Point mutations in a minibinder against ribosomal protein S18-alanine N-acetyltransferase

The target was ribosomal protein S18-alanine N-acetyltransferase from Lapidilactobacillus.

Target sequence: MKYPYLFTLAGHDYYLRPLVAGDLDQVLVVERELYAGMLPWSRWVFLNEINHQSQRLYWGLFTPDDQLIGYIGCWLKFRESHITNLAIAKDWQGRGLGRFLMKKMIVVAQAHQCQIVTLEARTDNLPALNLYHQLGFIDQKVRVNYYDYDHSDAVSMCLSLNKK

Starting binder sequence: MTRAERFMALAREAVAEGGAEISDAEINEFLRQIYQRAGARWLEYLLGVEPSDPGLDYDAYSEEVLAFFLQLVRNLVALRRAEAQ

Here is the predicted structure of the unmutated complex.
Amino acid sequence: MKYPYLFTLAGHDYYLRPLVAGDLDQVLVVERELYAGMLPWSRWVFLNEINHQSQRLYWGLFTPDDQLIGYIGCWLKFRESHITNLAIAKDWQGRGLGRFLMKKMIVVAQAHQCQIVTLEARTDNLPALNLYHQLGFIDQKVRVNYYDYDHSDAVSMCLSLNKK
Amino acid sequence: MTRAERFMALAREAVAEGGAEISDAEINEFLRQIYQRAGARWLEYLLGVEPSDPGLDYDAYSEEVLAFFLQLVRNLVALRRAEAQ
């Protein structure tokens, strides 16, 4: 995929590109907004992930004014793409951008010969679960007390890519 | 010496050799955040344990897993050095 990837959705222009260290401050602003102080990525975890992109993909979603309004990331390993992050800034939610990012990542997983896409989501995050089900993800297993900071549950979900 | 004590000793050596100021608590938090984000299916494969288990337990991990974690500590040291310069 060529970067920046320019696109229009519902009359608004956006672009995608790989996240770099210089994006960190904006990423952390979005993280704080969405997680209200629950385990956001530290700056060091973020930098570790973006500096090892041979088996990782981390994209920023930007307005034409270079405002970071979302991001998506995955690990690519063992013919599997594991989505580690999907975030859309609150003021930009409800516009189909999360669906768009997921669809682009699924296409990239297919191009990398992945057989499966996987993720974990909180069982109480109904908007995310609805999106993933609409994209064809299937619940695999509920992981009780999966998150050590608040003992909340996750559901592991998967999407098979091996269609004829 | 337990495997956890040996791991932390090696992690502290890597921090010192890299000339960084990183506490044990910072090392553990960095590794915990990566551990949490690796995904349940990958953790079951890598660690040989159910990922719903609480926290990091260095005594439970194979030498291969501990070597992987030590490499992550070295990554953290390199990142801290690069920013300080």

All structures and binding outcomes were predicted from models of the target–binder complex, and none was measured.

(1) The binder double mutant F30M/P51Y was computed to be unfavorable relative to the starting design. Position 30 lay in helix 2 and position 51 in a loop. Neither design could be placed reliably on the target, so no contacts explained the difference. The starting design remained the baseline, the best design so far and the parent of the next mutant.

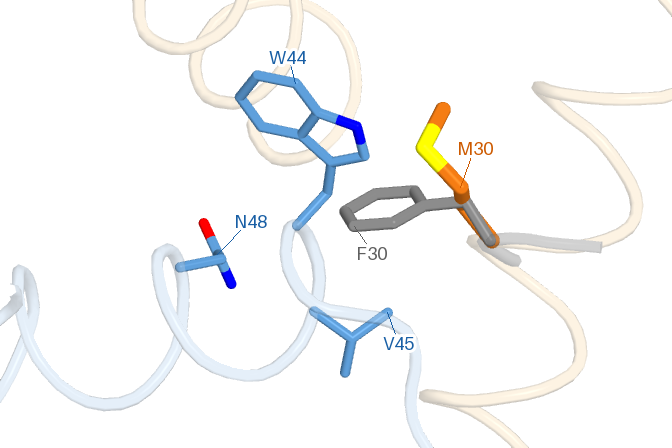
Binder mutation F30M is shown with the old side chain in gray, the new one in orange, and target W44, V45 and N48 in blue. The close-ups each come from a single predicted structure, whose polar contacts are dashed; the text goes by what most predictions agree on, which may be fewer bonds.

(2) R37A, in helix 2, was predicted to be advantageous. The binder now took up a well-defined position, with A37 resting against target W41. A small nonpolar side chain probably let the helix approach this aromatic surface, where a long, charged arginine would have been hard to accommodate. The mutant became the baseline.

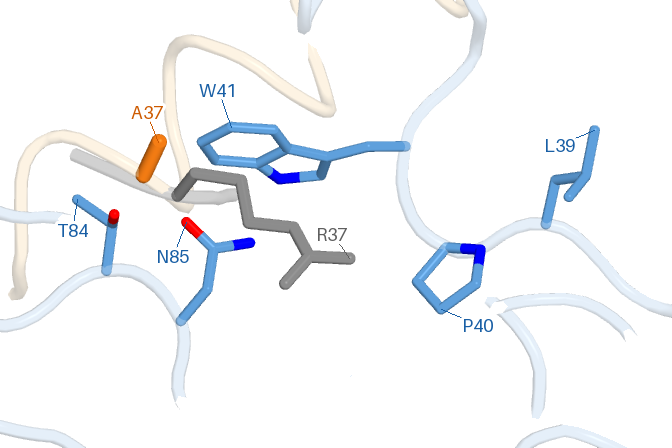
R37A is shown with target L39, P40, W41, T84 and N85.

(3) Adding Q33S in helix 2 and L76F in helix 4 gave a mutant that was far superior by the score. Binder Q33 had hydrogen-bonded to the backbone of target P40 and S42 and lain against W41 and V45, whereas serine kept only the V45 contact. At binder position 76, phenylalanine met target W44 as leucine had, perhaps offering the indole ring a broader surface. Elsewhere, binder I34 moved from target V45 to W75, and binder Q36 and A40 gained backbone hydrogen bonds to target H82 and E80, respectively. A backbone hydrogen bond from binder A38 to target K77 was lost, as was the contact of binder A40 with target R143. The binder appeared to have settled into a better fit, although neither mutation could be credited alone. Both were carried forward with R37A.

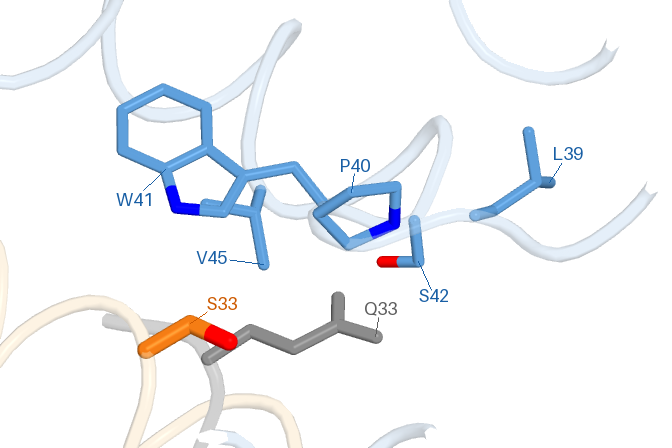
Q33S is shown with target L39, P40, W41, S42 and V45.

(4) L46A, in helix 3, was inferior to the new baseline by the score and was not kept. The leucine had made no consistent contact with the target, while the alanine touched target F78. This added contact did not explain the result, though the larger side chain may have supported the binder's own fold.

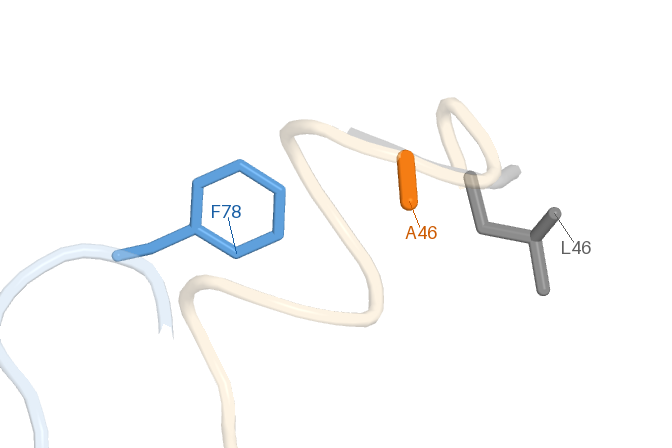
L46A is shown beside target F78.

(5) F76M was predicted to be severely damaging. Binder F76 had rested against target W44, and with methionine the complex no longer had a dependable arrangement. A flexible chain was presumably a poor substitute for a rigid ring against the tryptophan. F76 was retained.

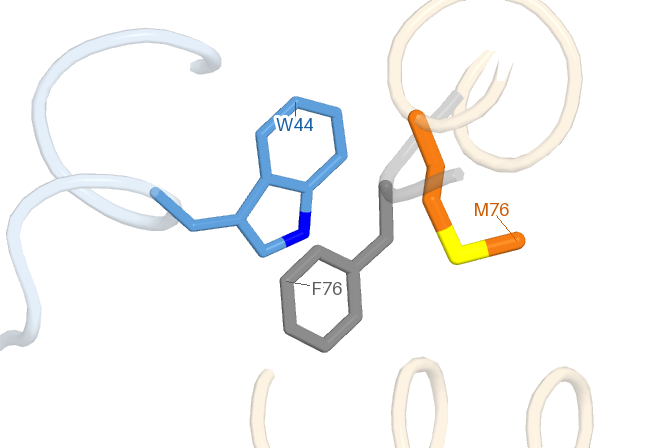
F76M is shown beside target W44.

(6) The helix 2 pair F30Y/R32N was computed to be highly unfavorable. In the baseline, binder F30 lay against target W44, V45 and N48, and binder R32 formed a salt bridge with target D148. The mutant could not be positioned with confidence. Burying a tyrosine hydroxyl or removing the positive charge could each have been responsible, and neither mutation was kept.

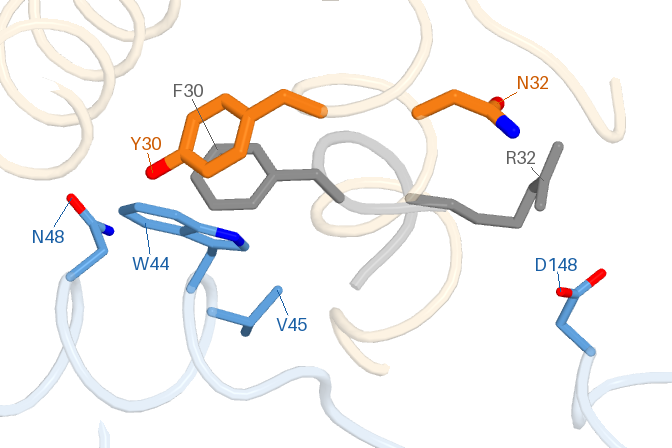
F30Y and R32N are shown with target W44, V45, N48 and D148.

(7) F30M, now made alone, was far inferior to the baseline by the score and was discarded. No reliable binding mode remained once the ring facing target W44, V45 and N48 was replaced. Because methionine is also nonpolar, the result suggested that this patch depended on the shape of phenylalanine as well as its hydrophobicity.

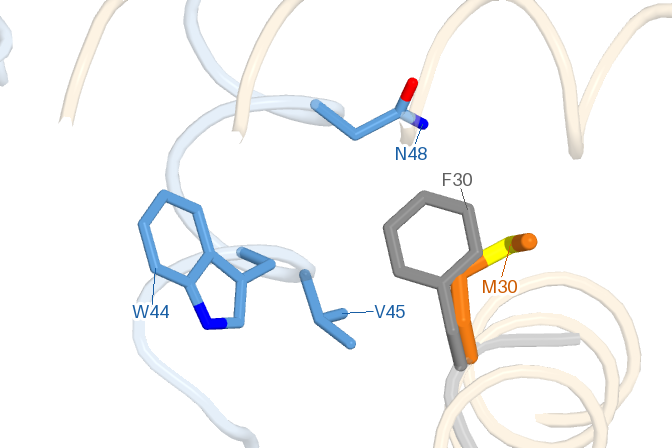
F30M is overlaid on the baseline pose, with target W44, V45 and N48.

(8) Combining F30L with R32K was predicted to be very damaging. Leucine preserved the nonpolar character facing target W44 and V45, and lysine the charge facing target D148, yet the binder's placement became uncertain. Loss of the aromatic ring would fit the result for F30M alone, but a contribution from R32K could not be excluded. The baseline was unchanged.

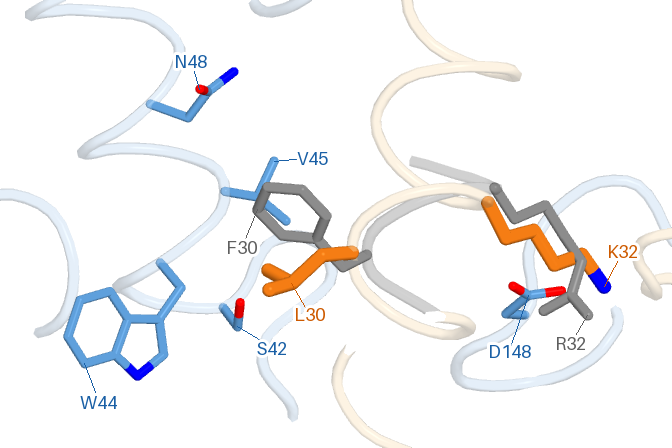
F30L and R32K are shown with target S42, W44, V45, N48 and D148.

(9) I34K, in helix 2, was computed to be strongly unfavorable. The isoleucine had sat against target W75, and the lysine mutant yielded no trustworthy model of the complex. Partly burying a charge in place of a branched hydrocarbon was a likely cost. I34 was retained.

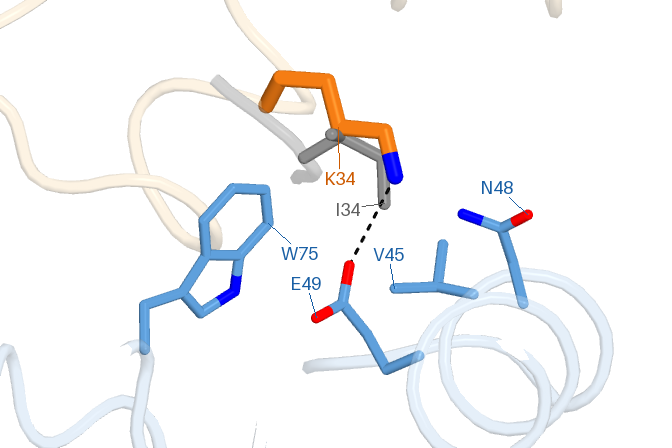
I34K is shown with target V45, N48, E49 and W75.

(10) By the score, the helix 3 mutation A40G was inferior, and it was dropped. The backbone hydrogen bond from binder position 40 to target E80 disappeared, along with that from binder Q36 to target H82 and the contacts of binder I34 and A37 with target W75. Glycine has the same backbone bonding groups as alanine, so the effect probably arose from greater flexibility loosening this segment.

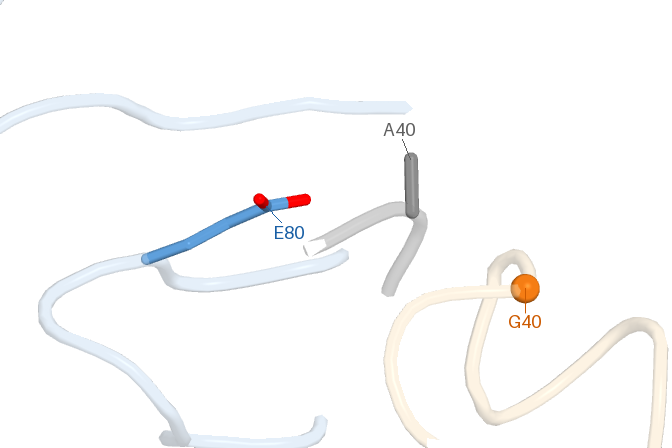
A40G is shown beside target E80.

(11) W42E, also in helix 3, was predicted to be highly damaging. The tryptophan had spanned target W75, K77 and F78, but glutamate reached only K77. The binder shifted, losing its I34 contact with target W75 and its backbone hydrogen bonds to target H82 and E80. A negative charge near the lysine apparently could not make up for a broad aromatic surface, and W42 was kept.

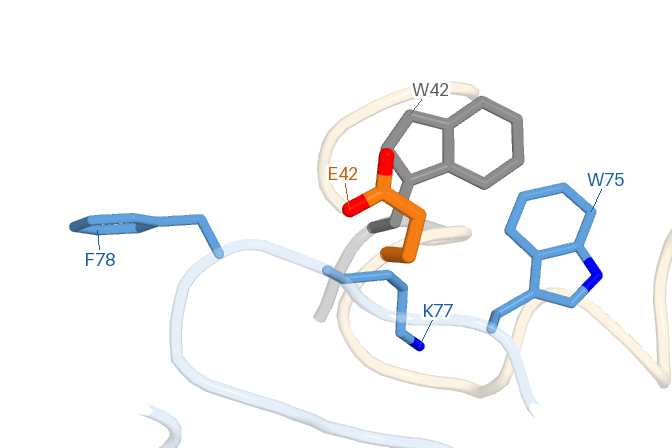
W42E is shown with target W75, K77 and F78.

(12) The loop mutation D53E was far inferior by the score. Binder D53 had formed salt bridges with target K141 and R143, whereas glutamate made no persistent contact. Binder R41 gained a salt bridge with target E80, and binder P54 met target N145 and Y146. However, the backbone hydrogen bonds to target H82 and E80 were lost, as was the contact of binder A37 with target W75. Since the charge was unchanged, the extra methylene group probably spoiled the geometry. D53 stayed in the baseline.

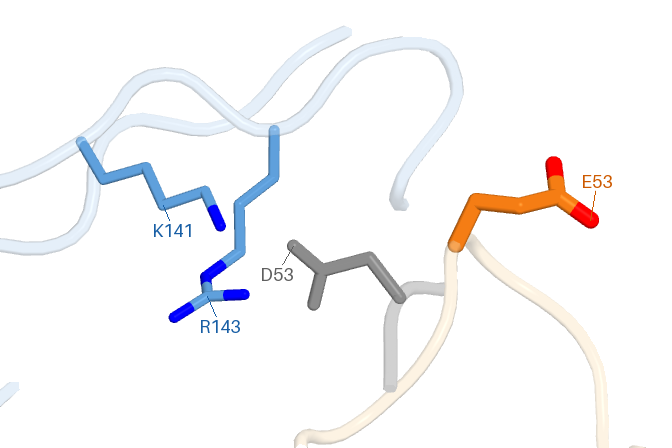
D53E is shown with target K141 and R143.

(13) E29L, in helix 2, was predicted to be tolerated, leaving the design about level with the baseline. Glutamate had only grazed target D148, and leucine made fuller contact with it. Removing a like charge may have been offset by placing a nonpolar group beside a carboxylate. The mutation was not adopted.

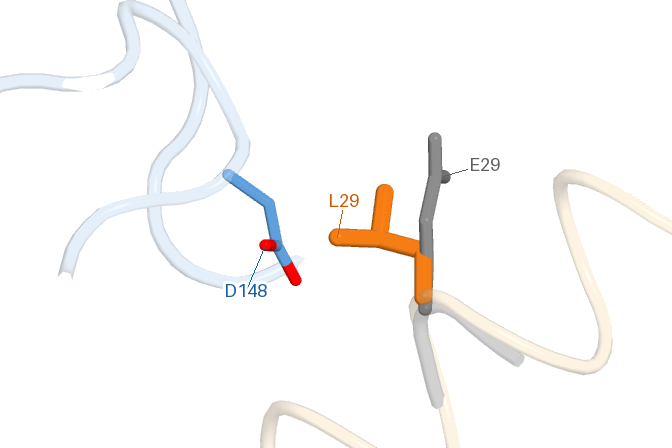
E29L is shown beside target D148.

(14) A37K was computed to be very unfavorable and was discarded. In the baseline, binder A37 was nestled among target W41, W75 and T84, and with lysine the binder had no clear position. As with the original arginine, a long cationic side chain seemed not to fit this confined site.

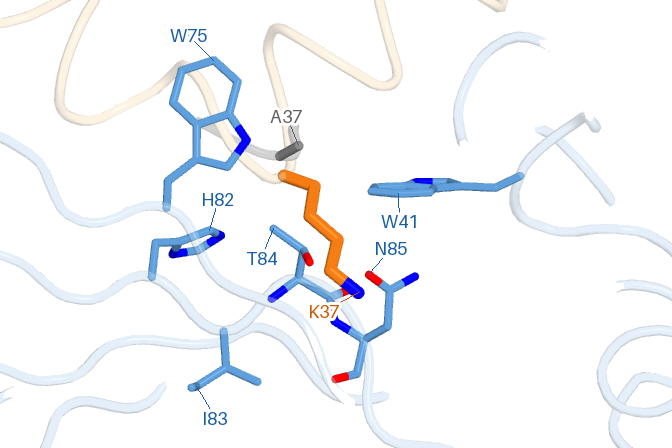
A37K is overlaid on the baseline pose, with target W41, W75, H82, I83, T84 and N85.

(15) E83Q, in helix 4, was predicted to be severely damaging. The glutamate had formed a salt bridge with target R43 and leaned against target W44, and the mutant could not be placed reliably. Glutamine is similar in size but neutral, which pointed to the charge as the important feature. E83 was retained.

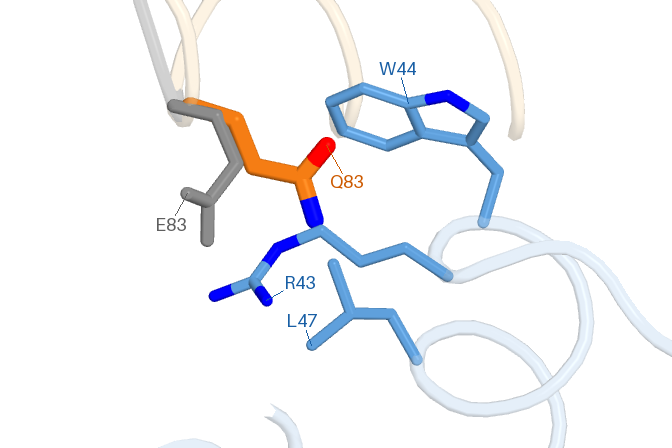
E83Q is overlaid on the baseline pose, with target R43, W44 and L47.

(16) E29H was superior to the baseline by the score. Where glutamate had scarcely reached target D148, histidine hydrogen-bonded to it and to the backbone of target S42. Binder R32 meanwhile exchanged its salt bridge with D148 for hydrogen bonds to the backbone of target N145 and Y146. Because leucine had removed the same negative charge without benefit, the new hydrogen bonds were the likelier source of the gain. E29H joined the baseline.

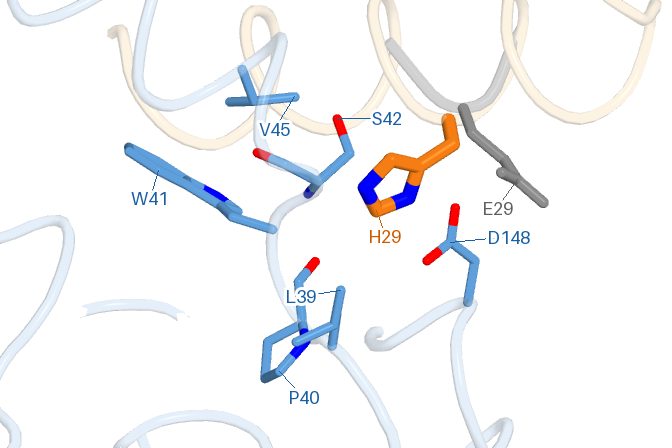
E29H is shown with target L39, P40, W41, S42, V45 and D148.

(17) N75Y, in helix 4, was computed to be highly unfavorable and was not kept. The asparagine had made only glancing contact with target N48 and H52, yet the mutant lacked a well-defined binding mode. Such light contacts did not account for so large an effect, although the bulky ring may have crowded the interface or the binder's own helices.

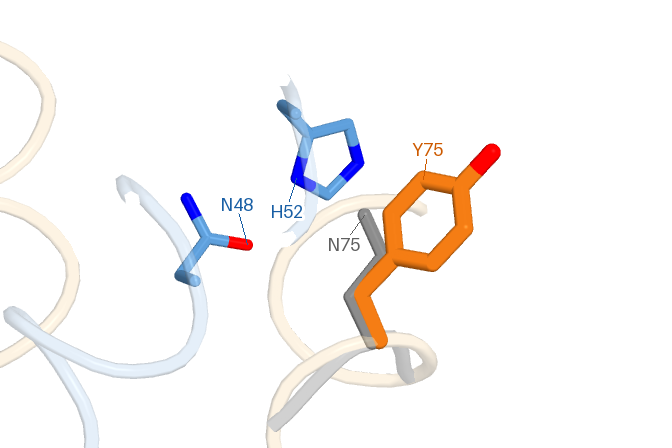
N75Y is overlaid on the baseline pose, with target N48 and H52.

The best design overall was mutant 16, which carried E29H, Q33S, R37A and L76F. It was far superior to the starting design by the score, and its interface was predicted with confidence.

Final binder sequence: MTRAERFMALAREAVAEGGAEISDAEINHFLRSIYQAAGARWLEYLLGVEPSDPGLDYDAYSEEVLAFFLQLVRNFVALRRAEAQ

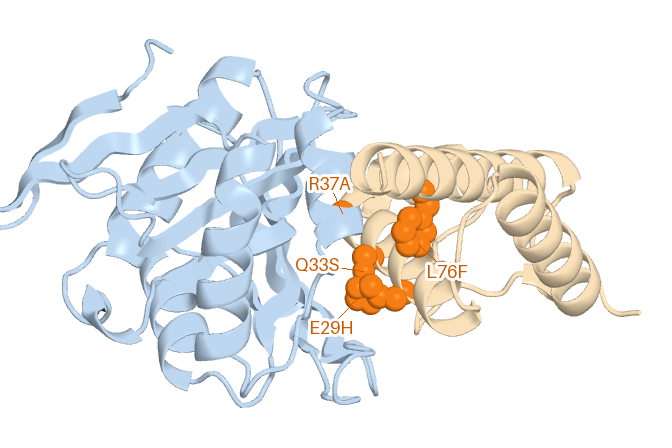
The final complex is shown with the target in pale blue, the binder in pale orange, and the side chains that differ from the start as orange spheres.

Taken together, the predictions favored a binder that covered the target's aromatic residues with closely fitting nonpolar side chains. At target W44, they favored phenylalanine at binder positions 30 and 76, with binder L79 and R80 also in contact. Around target W41, W75 and F78, they favored a small alanine at binder position 37, a hydrophobic isoleucine at 34 and a broad tryptophan at 42. Serine at binder position 33 lay against target V45, but was assessed only together with L76F.

The preferred polar contacts came from a hydrogen-bonding histidine at binder position 29 facing target S42 and D148, a short aspartate at 53 facing target K141 and R143, and a charged glutamate at 83 facing target R43. Backbone hydrogen bonds from binder Q36 and A40 to target H82 and E80 accompanied the best designs. In the binder, the predictions argued against lysine at 34, long cationic residues at 37, glycine at 40, alanine at 46, tyrosine at 75 and loss of the rings at 30, 42 or 76. They also disfavored even conservative changes to the length of D53 or the charge of E83.